# Side-chain swaps in a nanobody against a DUF4393 protein

The target was a DUF4393 domain-containing protein from Actinomycetes.

Target sequence: MASLLDPFGLWGPTTRAVVATGTQVAIWTERQVLGALRSRLDIAAPPRPPRELAASTESRGGSPLRSKMDQLLDRALEQNSRAGRQELFHKIIDQLVPDEARIVGALSDGSASPMMHVFARTISGIGGEPILENASLVGKMANVSLPHMTPVYVSHLLSLGLVETGPEDPQLKNDYQILGADSAVLRALKAGKRGPMEARVERYTIRLSAFGRDLWDAATSGDNA

Starting nanobody, numbered sequentially along the chain: QVQLVESGGGLVQAGGSLRLSCAVSGRTDNIKLMGWFRQAPGKEREFVATIFVTSGGTLYADSVKGRFTISRDTAKNMVFLQMNSLKIEDTALYYCAVRLRGPGSGIVESPYINYWGQGTQVTVSS

In silico complex, binder last:
């Protein structure tokens, strides 16, 4: 199991750095994906002389990664949707730490929490180096044990699809002011100034996603009251 | 269905101190944070200080850090603002505020309800 911080790999740079690469997960039919993947694996086996192929066969046959993938593909062909959903939920929950579970639970009431990114001010007023991303009150509102880690938790929950961002909500105007008083946000605002020009701030909301709600409901289905 | 009543405002000389109180009644089990905001004439309401109900953690506007202290009496459902080293720019109408959370997984439409008191005037003279 990867640790809480290992999925991010680059905690400091990922939290404040430009995360240039969004990971896209295409929605696909299970047969299309499995067929394409098997086709690529089969094509990767070059046409070789019998003696060279025997040596290549040992190399292919000895690969623990290929054997592990083949086992998953075999299971996928026999998987029903209920068992697959259960396995997915278990795998995702295994990647969470208690603080992240607190955040999911706090958002389970349907409330949104303010979120903001702080960027360095540019001459054009567009773009700018990210200084602080995913700052939110959600950690403190959820009473997490490490409130300063909240941007890391939010980033991780976003990557798992358990939470989602929404546009700035004017009804949270006062909450954005409160968030702006956070020590990390204040430091980022000061660092992002350009002479008399203030740092550039983008304001959003964060909320449990539909998938996050499905997982929460499955995990807490009434019998936990 | 939360009611807020502020008290403790008044006239004070610069450099002086004042303590604001807010009595909170009604359905208090859904309150996530309590705080103080202020509004000077001709300006928008601005954040002063907040306390998070569960953890007791606090945040302060940069302009009041080190001078103001927010605290709370959980047994009496009171929140306080101790204001020291007052400046003329602290003159404002001070509002007690609470932020509610929505219900659990059976979400209703109004998770953003904020309740405000009527405000108590603080006037700092030179």
């Amino acid at each position: 199991m990867a640790s809480l911080l290992d999925p991010f790999g680059l905690w400091g740079p990922t939290t404040r750095a430009v995360v240039a690469t969004g990971t896209q997960v295409a929605i696909w039919t299970e047969r299309q994906v499995l067929g394409a993947l098997r086709s690529r694996l089969d094509i990767a086996a070059p046409p070789r002389p019998p003696r060279e192929l025997a040596a290549s066969t040992e190399s292919r046959g000895g690969s623990p990664l290929r054997s592990k993938m083949d086992q998953l593909l075999d299971r996928a062909l026999e998987q029903n949707s209920r068992a697959g959903r259960q396995e997915l939920f278990h795998k995702i929950i295994d990647q969470l730490v208690p603080d992240e579970a607190r955040i999911v639970g706090a958002l389970s009431d349907g409330s949104a929490s303010p979120m903001m990114h702080v960027f360095a001010r540019t001459i054009s007023g567009i773009g700018g180096e990210p200084i602080l991303e995913n700052a939110s009150l959600v950690g403190k509102m959820a009473n997490v044990s490490l409130p300063h880690m909240t941007p890391v938790y939010v980033s991780h929950l976003l990557s798992l699809g358990l939470v989602e961002t929404g546009p700035e909500d004017p009804q949270l105007k006062n909450d954005y002011q409160i968030l702006g008083a956070d020590s990390a946000v204040l430091r980022a605002l000061k660092a992002g100034k350009r002479g008399p020009m203030e740092a550039r701030v983008e304001r959003y909301t964060i909320r449990l996603s539909a998938f996050g709600r499905d997982l929460w409901d499955a995990a807490t289905s009434g019998d936990n009251a | 269905q939360v009611q807020l009543v502020e008290s403790g405002g008044g006239l004070v000389q610069a450099g002086g101190s004042l303590r604001l109180s807010c009595a909170v009644s009604g359905r208090t089990d859904n309150i996530k944070l309590m705080g103080w905001f202020r509004q000077a004439p001709g300006k928008e309401r601005e954040f002063v200080a907040t306390i998070f109900v569960t953890s007791g953690g606090t945040l302060y506007a940069d302009s009041v850090k080190g001078r103001f202290t927010i605290s709370r009496d959980t047994a009496k459902n009171m929140v306080f603002l101790q204001m020291n080293s007052l400046k003329i720019e602290d003159t404002a109408l001070y509002y007690c505020a609470v932020r509610l959370r929505g219900p659990g997984s059976g979400i209703v439409e109004s998770p953003y309800i904020n309740y405000w008191g009527q405000g108590t005037q603080v006037t700092v003279s030179s």

All structures and binding outcomes described here were computed predictions, and none was measured.

## The CDR3 loop and the CDR2 contact patch

The first candidate, I107Y in the nanobody's CDR3, scored level with the starting design, which remained the current lead. Neither isoleucine nor tyrosine made lasting contact with the target, so the ring apparently had nothing to engage. Elsewhere, binder K32 gained a hydrogen bond to target S111, without evident benefit.

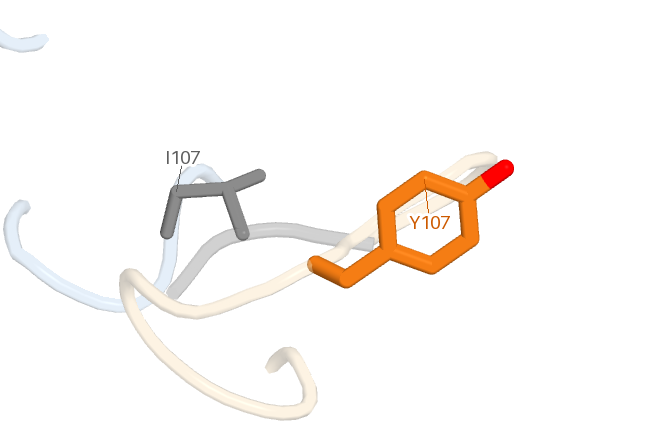
I107Y, with the old binder laid onto the new pose and no target residue near enough to draw; close-ups show old side chains in gray, new ones in orange and target residues in blue. In every panel, a dashed line is a polar contact in that particular model; some don't hold up in repeat predictions, and the text doesn't count them.

F52K/G104W, which paired a CDR2 swap with one in CDR3, was strongly disfavored by the calculation. Binder F52 had rested against target K140 and M141, while G104 only grazed target S108 and D109. The variant could not be placed reliably. Either a charge on a greasy patch or a bulky ring in place of glycine could have been responsible.

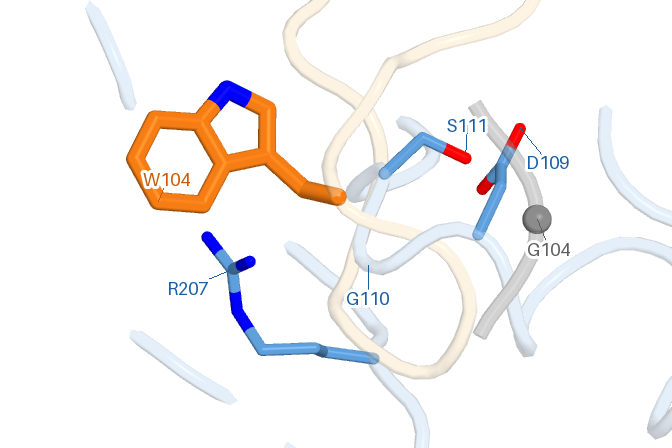
G104W laid onto the earlier pose, with target D109, G110, S111 and R207.

N114H, in CDR3, scored far below the current lead. The asparagine had no stable partner, whereas histidine hydrogen-bonded to target D175. Binder R99, already salt-bridged to that aspartate, now packed against it too, and binder L33 lost target M141. The new bond may have come at the expense of hydrophobic packing.

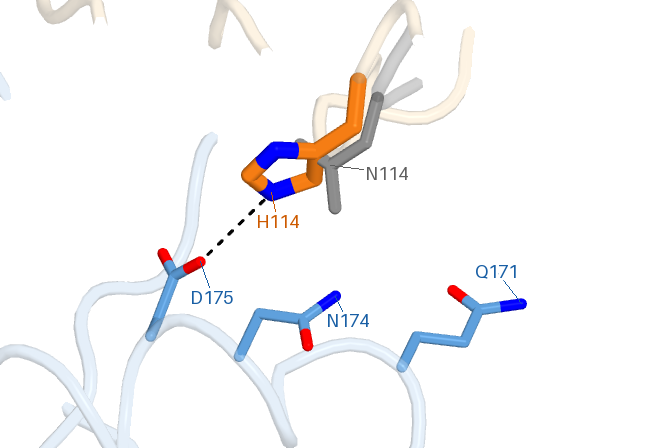
N114H with target Q171, N174 and D175.

A double swap in CDR2, F52Y/L59W, brought a large predicted loss. The binder's phenylalanine had covered target K140 and M141, and its leucine had met target I178. With both enlarged, no trustworthy binding mode emerged. Crowding was a plausible cause, though it could not be assigned to either swap.

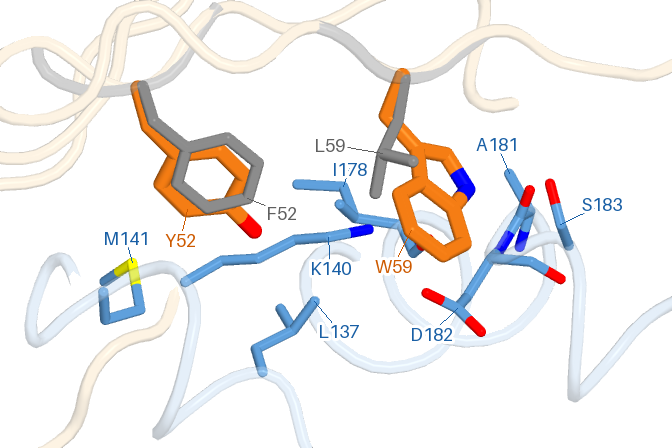
F52Y/L59W laid onto the earlier pose, with target residues including K140, M141, I178 and A181.

F52T on its own was predicted to be severely damaging. Again the complex had no dependable arrangement, and this time a single swap was responsible. Threonine was probably too short and polar to replace a phenyl ring lying across target M141 and the aliphatic stem of K140.

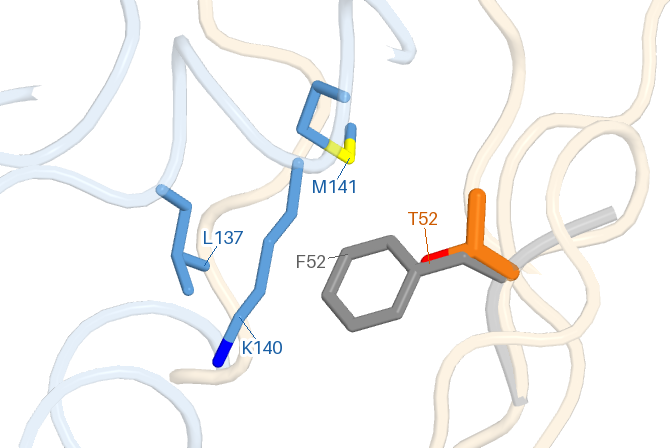
F52T laid onto the earlier pose, with target L137, K140 and M141.

## CDR3 and the target's aspartates

N114D scored below the current lead. Like the asparagine, the binder's new aspartate held no persistent contact, and the hydrogen bond from binder K32 to target S111 reappeared. Repulsion from target D175 might have contributed, but it would not explain why histidine fared worse. Asparagine may simply have suited this end of the loop better than either.

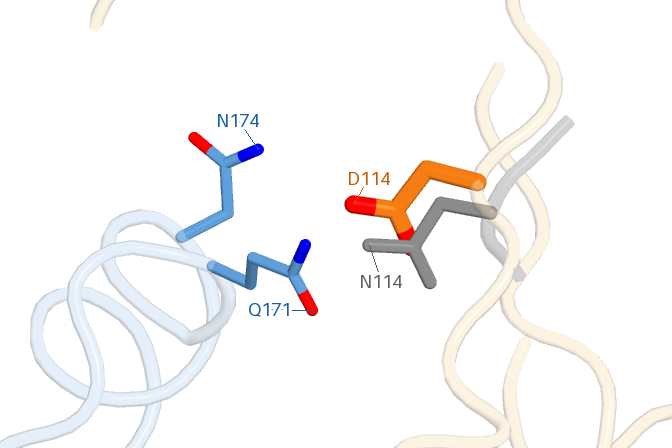
N114D with target Q171 and N174.

The CDR3 pair R99K/R101K was favored by the calculation and became the current lead. Binder K99 kept the arginine's salt bridge to target D175 and its contact with M141, while K101, like its predecessor, only brushed target D109. Binder K32 bonded to target S111, but that had also happened in candidates that gained nothing. Lysine's smaller charged group may have fitted more easily, although the contacts did not show why, or which swap mattered.

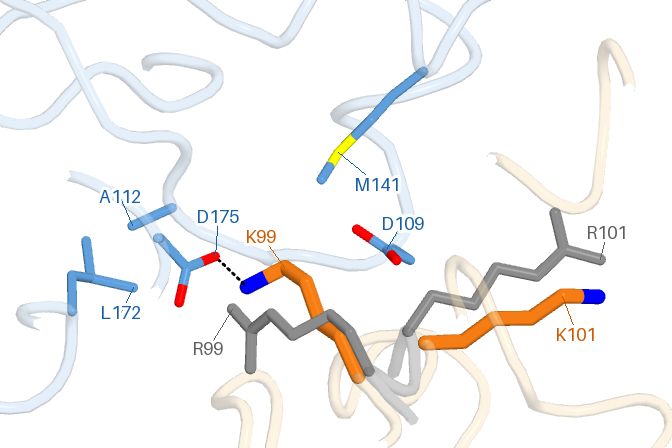
R99K/R101K with target D109, A112, M141, L172 and D175.

Adding G102R next door gave a predicted gain, and the swap was carried forward. The glycine backbone had hydrogen-bonded to target D109; the arginine found no steady partner. The pose shifted, however, so that binder K101 packed against D109 and formed a salt bridge with it, and binder P111 reached it too. Binder K32 gave up its links to target D109 and S111, and binder S55 left target N143. The benefit therefore seemed indirect, perhaps arising from a rearrangement around the aspartate.

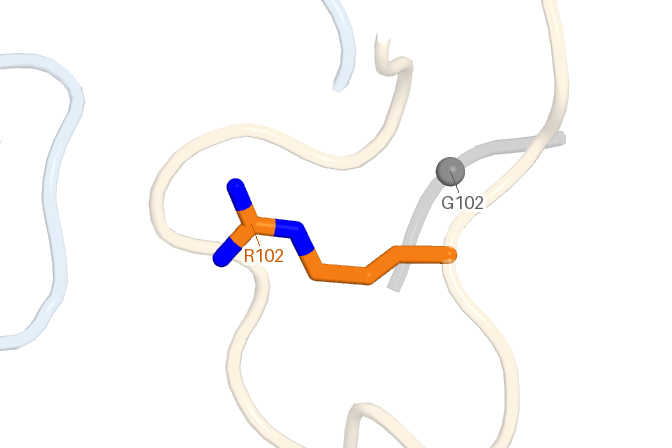
G102R, with the old binder laid onto the new pose and no target residue near enough to draw.

## Around target M141 and the loops facing it

F52W, in CDR2, scored far below the current lead. Tryptophan retained target K140 and M141 and also reached L137, but the nanobody moved. Binder L33 came off target M141, T54 came off target N143, and D62 lost a salt bridge to target K190. New hydrogen bonds from binder K32 and S55 evidently did not compensate. The larger ring seemed to win its extra contact by displacing other parts of the interface.

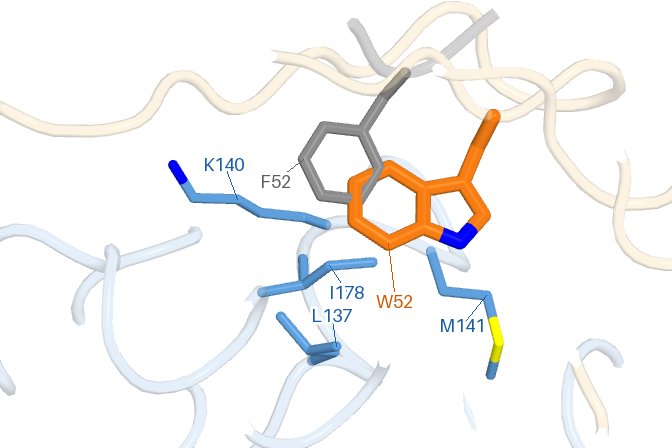
F52W with target L137, K140, M141 and I178.

The binder's CDR3 swap E109S was predicted to be advantageous and joined the current lead. Neither glutamate nor serine touched the target consistently, so direct contacts offered no explanation. Removing a negative charge from a loop that engaged target D109 and D175 could have eased longer-range repulsion.

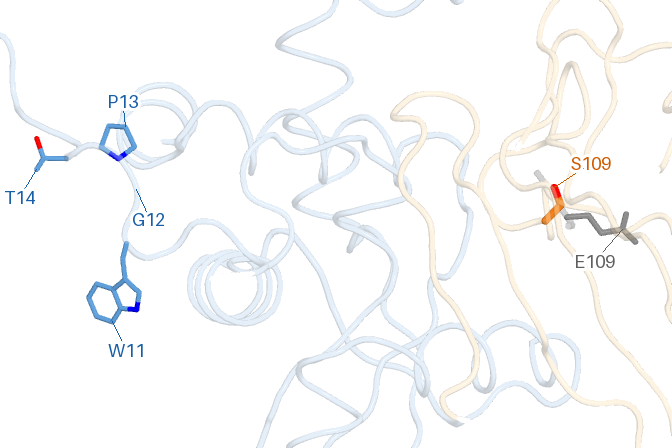
E109S with target W11, G12, P13 and T14.

Farther along CDR3, Y112R produced a predicted loss. The tyrosine had lain against target S111 and M141, whereas arginine met Q171. Binder L33 traded target M141 for I178, and binder P111 lost target D109, although K99 picked up M141. An aromatic surface apparently served this position better than added positive charge.

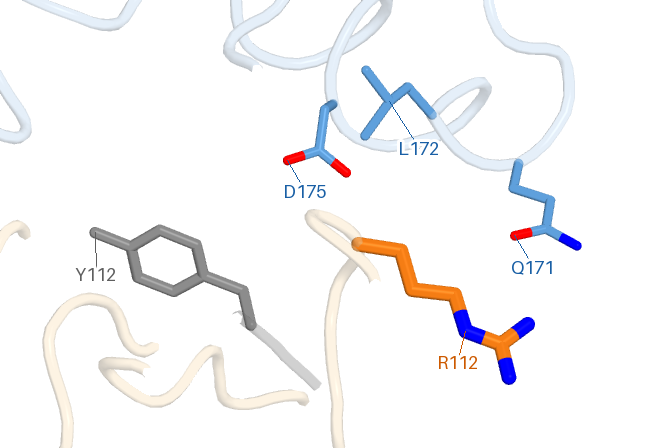
Y112R, with the old binder laid onto the new pose, beside target Q171, L172 and D175.

M34T, in CDR1, was disfavored by the calculation. Neither residue had a stable contact with the target, leaving the interface silent on the cause. This position usually points into a nanobody's core, so a short, branched replacement may have given poorer support to the neighboring L33.

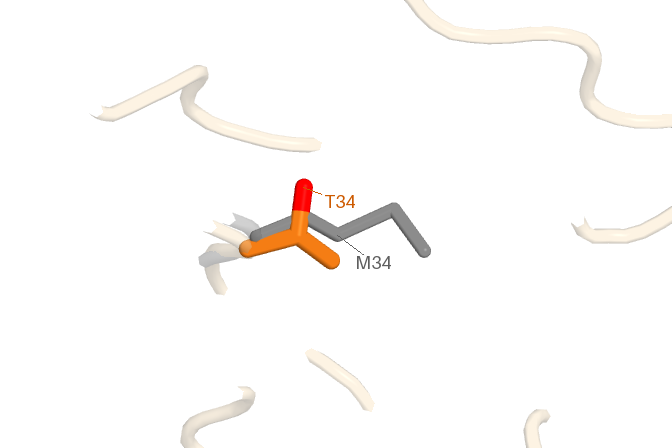
M34T, with no target residue near enough to draw.

Combining CDR2 and CDR3 swaps in F52W/G106S was predicted to be highly damaging. Binder W52 added target L137 and I178 to the phenylalanine's partners, yet binder L33 again lost target M141. Binder S106 gave up the glycine's glancing contact with target D109. Tryptophan alone had been very costly in an earlier background, making it the likelier cause, while the serine's share remained unknown.

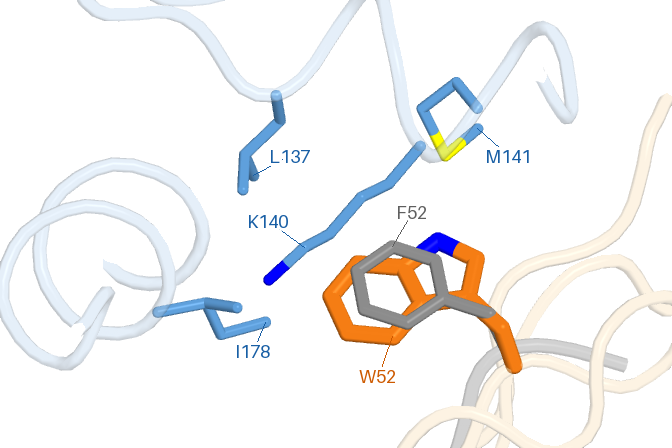
F52W with target L137, K140, M141 and I178.

## The rim at target D109 and N143

S105M, in CDR3, was predicted to be tolerated, with no gain, and was not kept. Methionine engaged the target no more steadily than serine had, so its hydrophobic surface presumably went unused. A new contact between binder L59 and target A181 brought no discernible advantage.

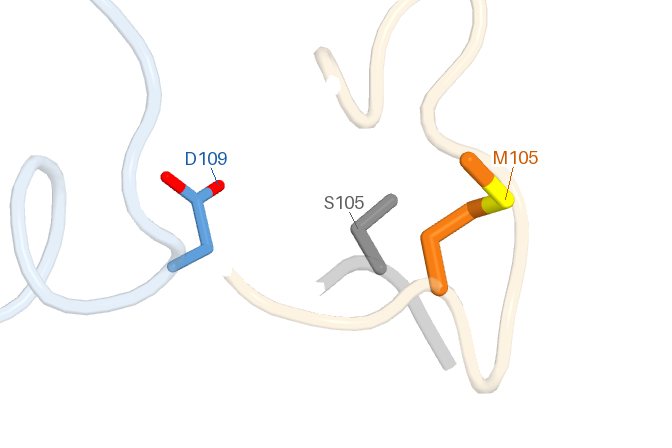
S105M with target D109.

The CDR2 candidate T54H scored about the same as the current lead, which stayed in place. Histidine leaned on target N143 just as threonine had, suggesting room for polar side chains of different sizes. Binder L59 also reached target A181, and binder V108 formed a main-chain hydrogen bond with target D109.

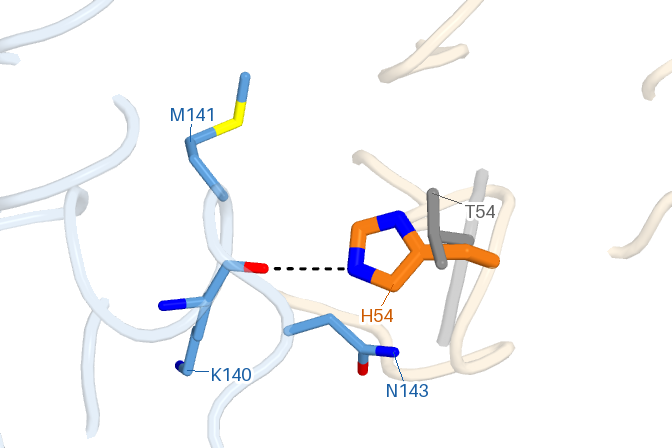
T54H with target K140, M141 and N143.

I107Y, tried now in the altered CDR3, came out neutral in the calculation and was not adopted. In this background the isoleucine already touched target R213. Tyrosine kept that contact and extended to target D109 and G110, while binder V108 again bonded to the D109 backbone. The broader footprint did not translate into stronger predicted binding.

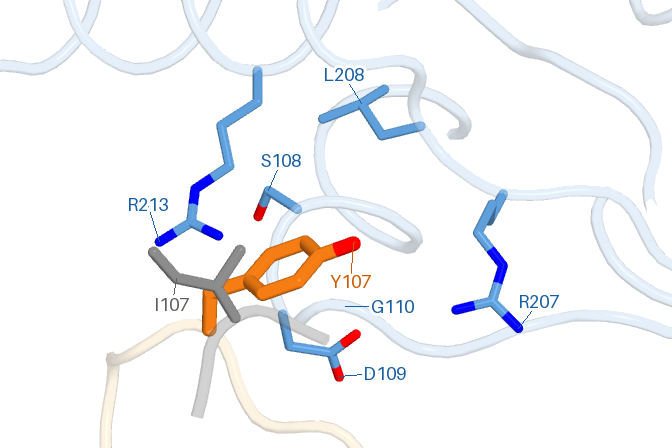
I107Y with target residues including D109, G110 and R213.

## The interface as a whole

The best design carried R99K/R101K/G102R/E109S, all in CDR3. It scored far above the starting nanobody, and its interface was modelled with confidence.

Final sequence: QVQLVESGGGLVQAGGSLRLSCAVSGRTDNIKLMGWFRQAPGKEREFVATIFVTSGGTLYADSVKGRFTISRDTAKNMVFLQMNSLKIEDTALYYCAVKLKRPGSGIVSSPYINYWGQGTQVTVSS

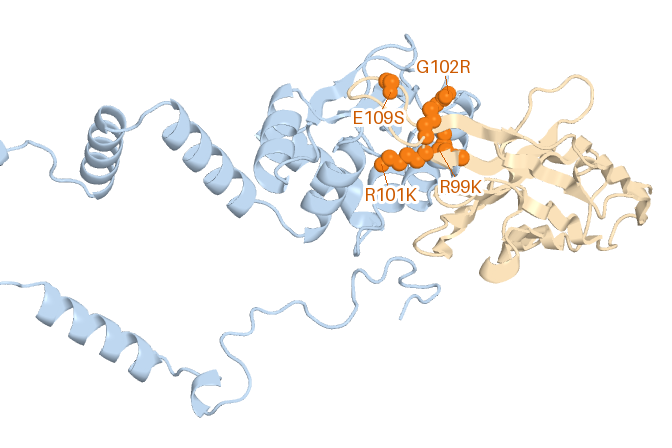
The final complex, with the target in pale blue, the binder in pale orange and side chains that differ from the start as orange spheres.

The predictions favored a hydrophobic cluster around target M141, formed by binder L33, F52 and Y112. Position 52 appeared to need phenylalanine: threonine and tryptophan were each strongly disfavored, as were lysine and tyrosine within double swaps. Position 112 preferred tyrosine to arginine, and whenever L33 was seen to leave M141, the candidate scored lower.

The nanobody framework supplied much of the remaining surface. Its F37, F47 and W116 covered target N174, Q177, I178 and A181, its R45 and F47 backbones bonded to target Q177, and its E44 paired with target K173. These positions were never varied, so their importance was inferred from the model alone.

In CDR3, the calculation favored lysines at 99 and 101, tested together, opposite target D175 and D109. It also preferred arginine at binder 102 and serine over glutamate at binder 109, although neither held a steady contact. Binder positions 54, 105 and 107 accepted larger side chains without benefit. The predictions argued against replacing binder M34 or N114 merely because they lacked contacts, and above all against adding bulk or hydrogen bonds at the cost of the packing around target M141.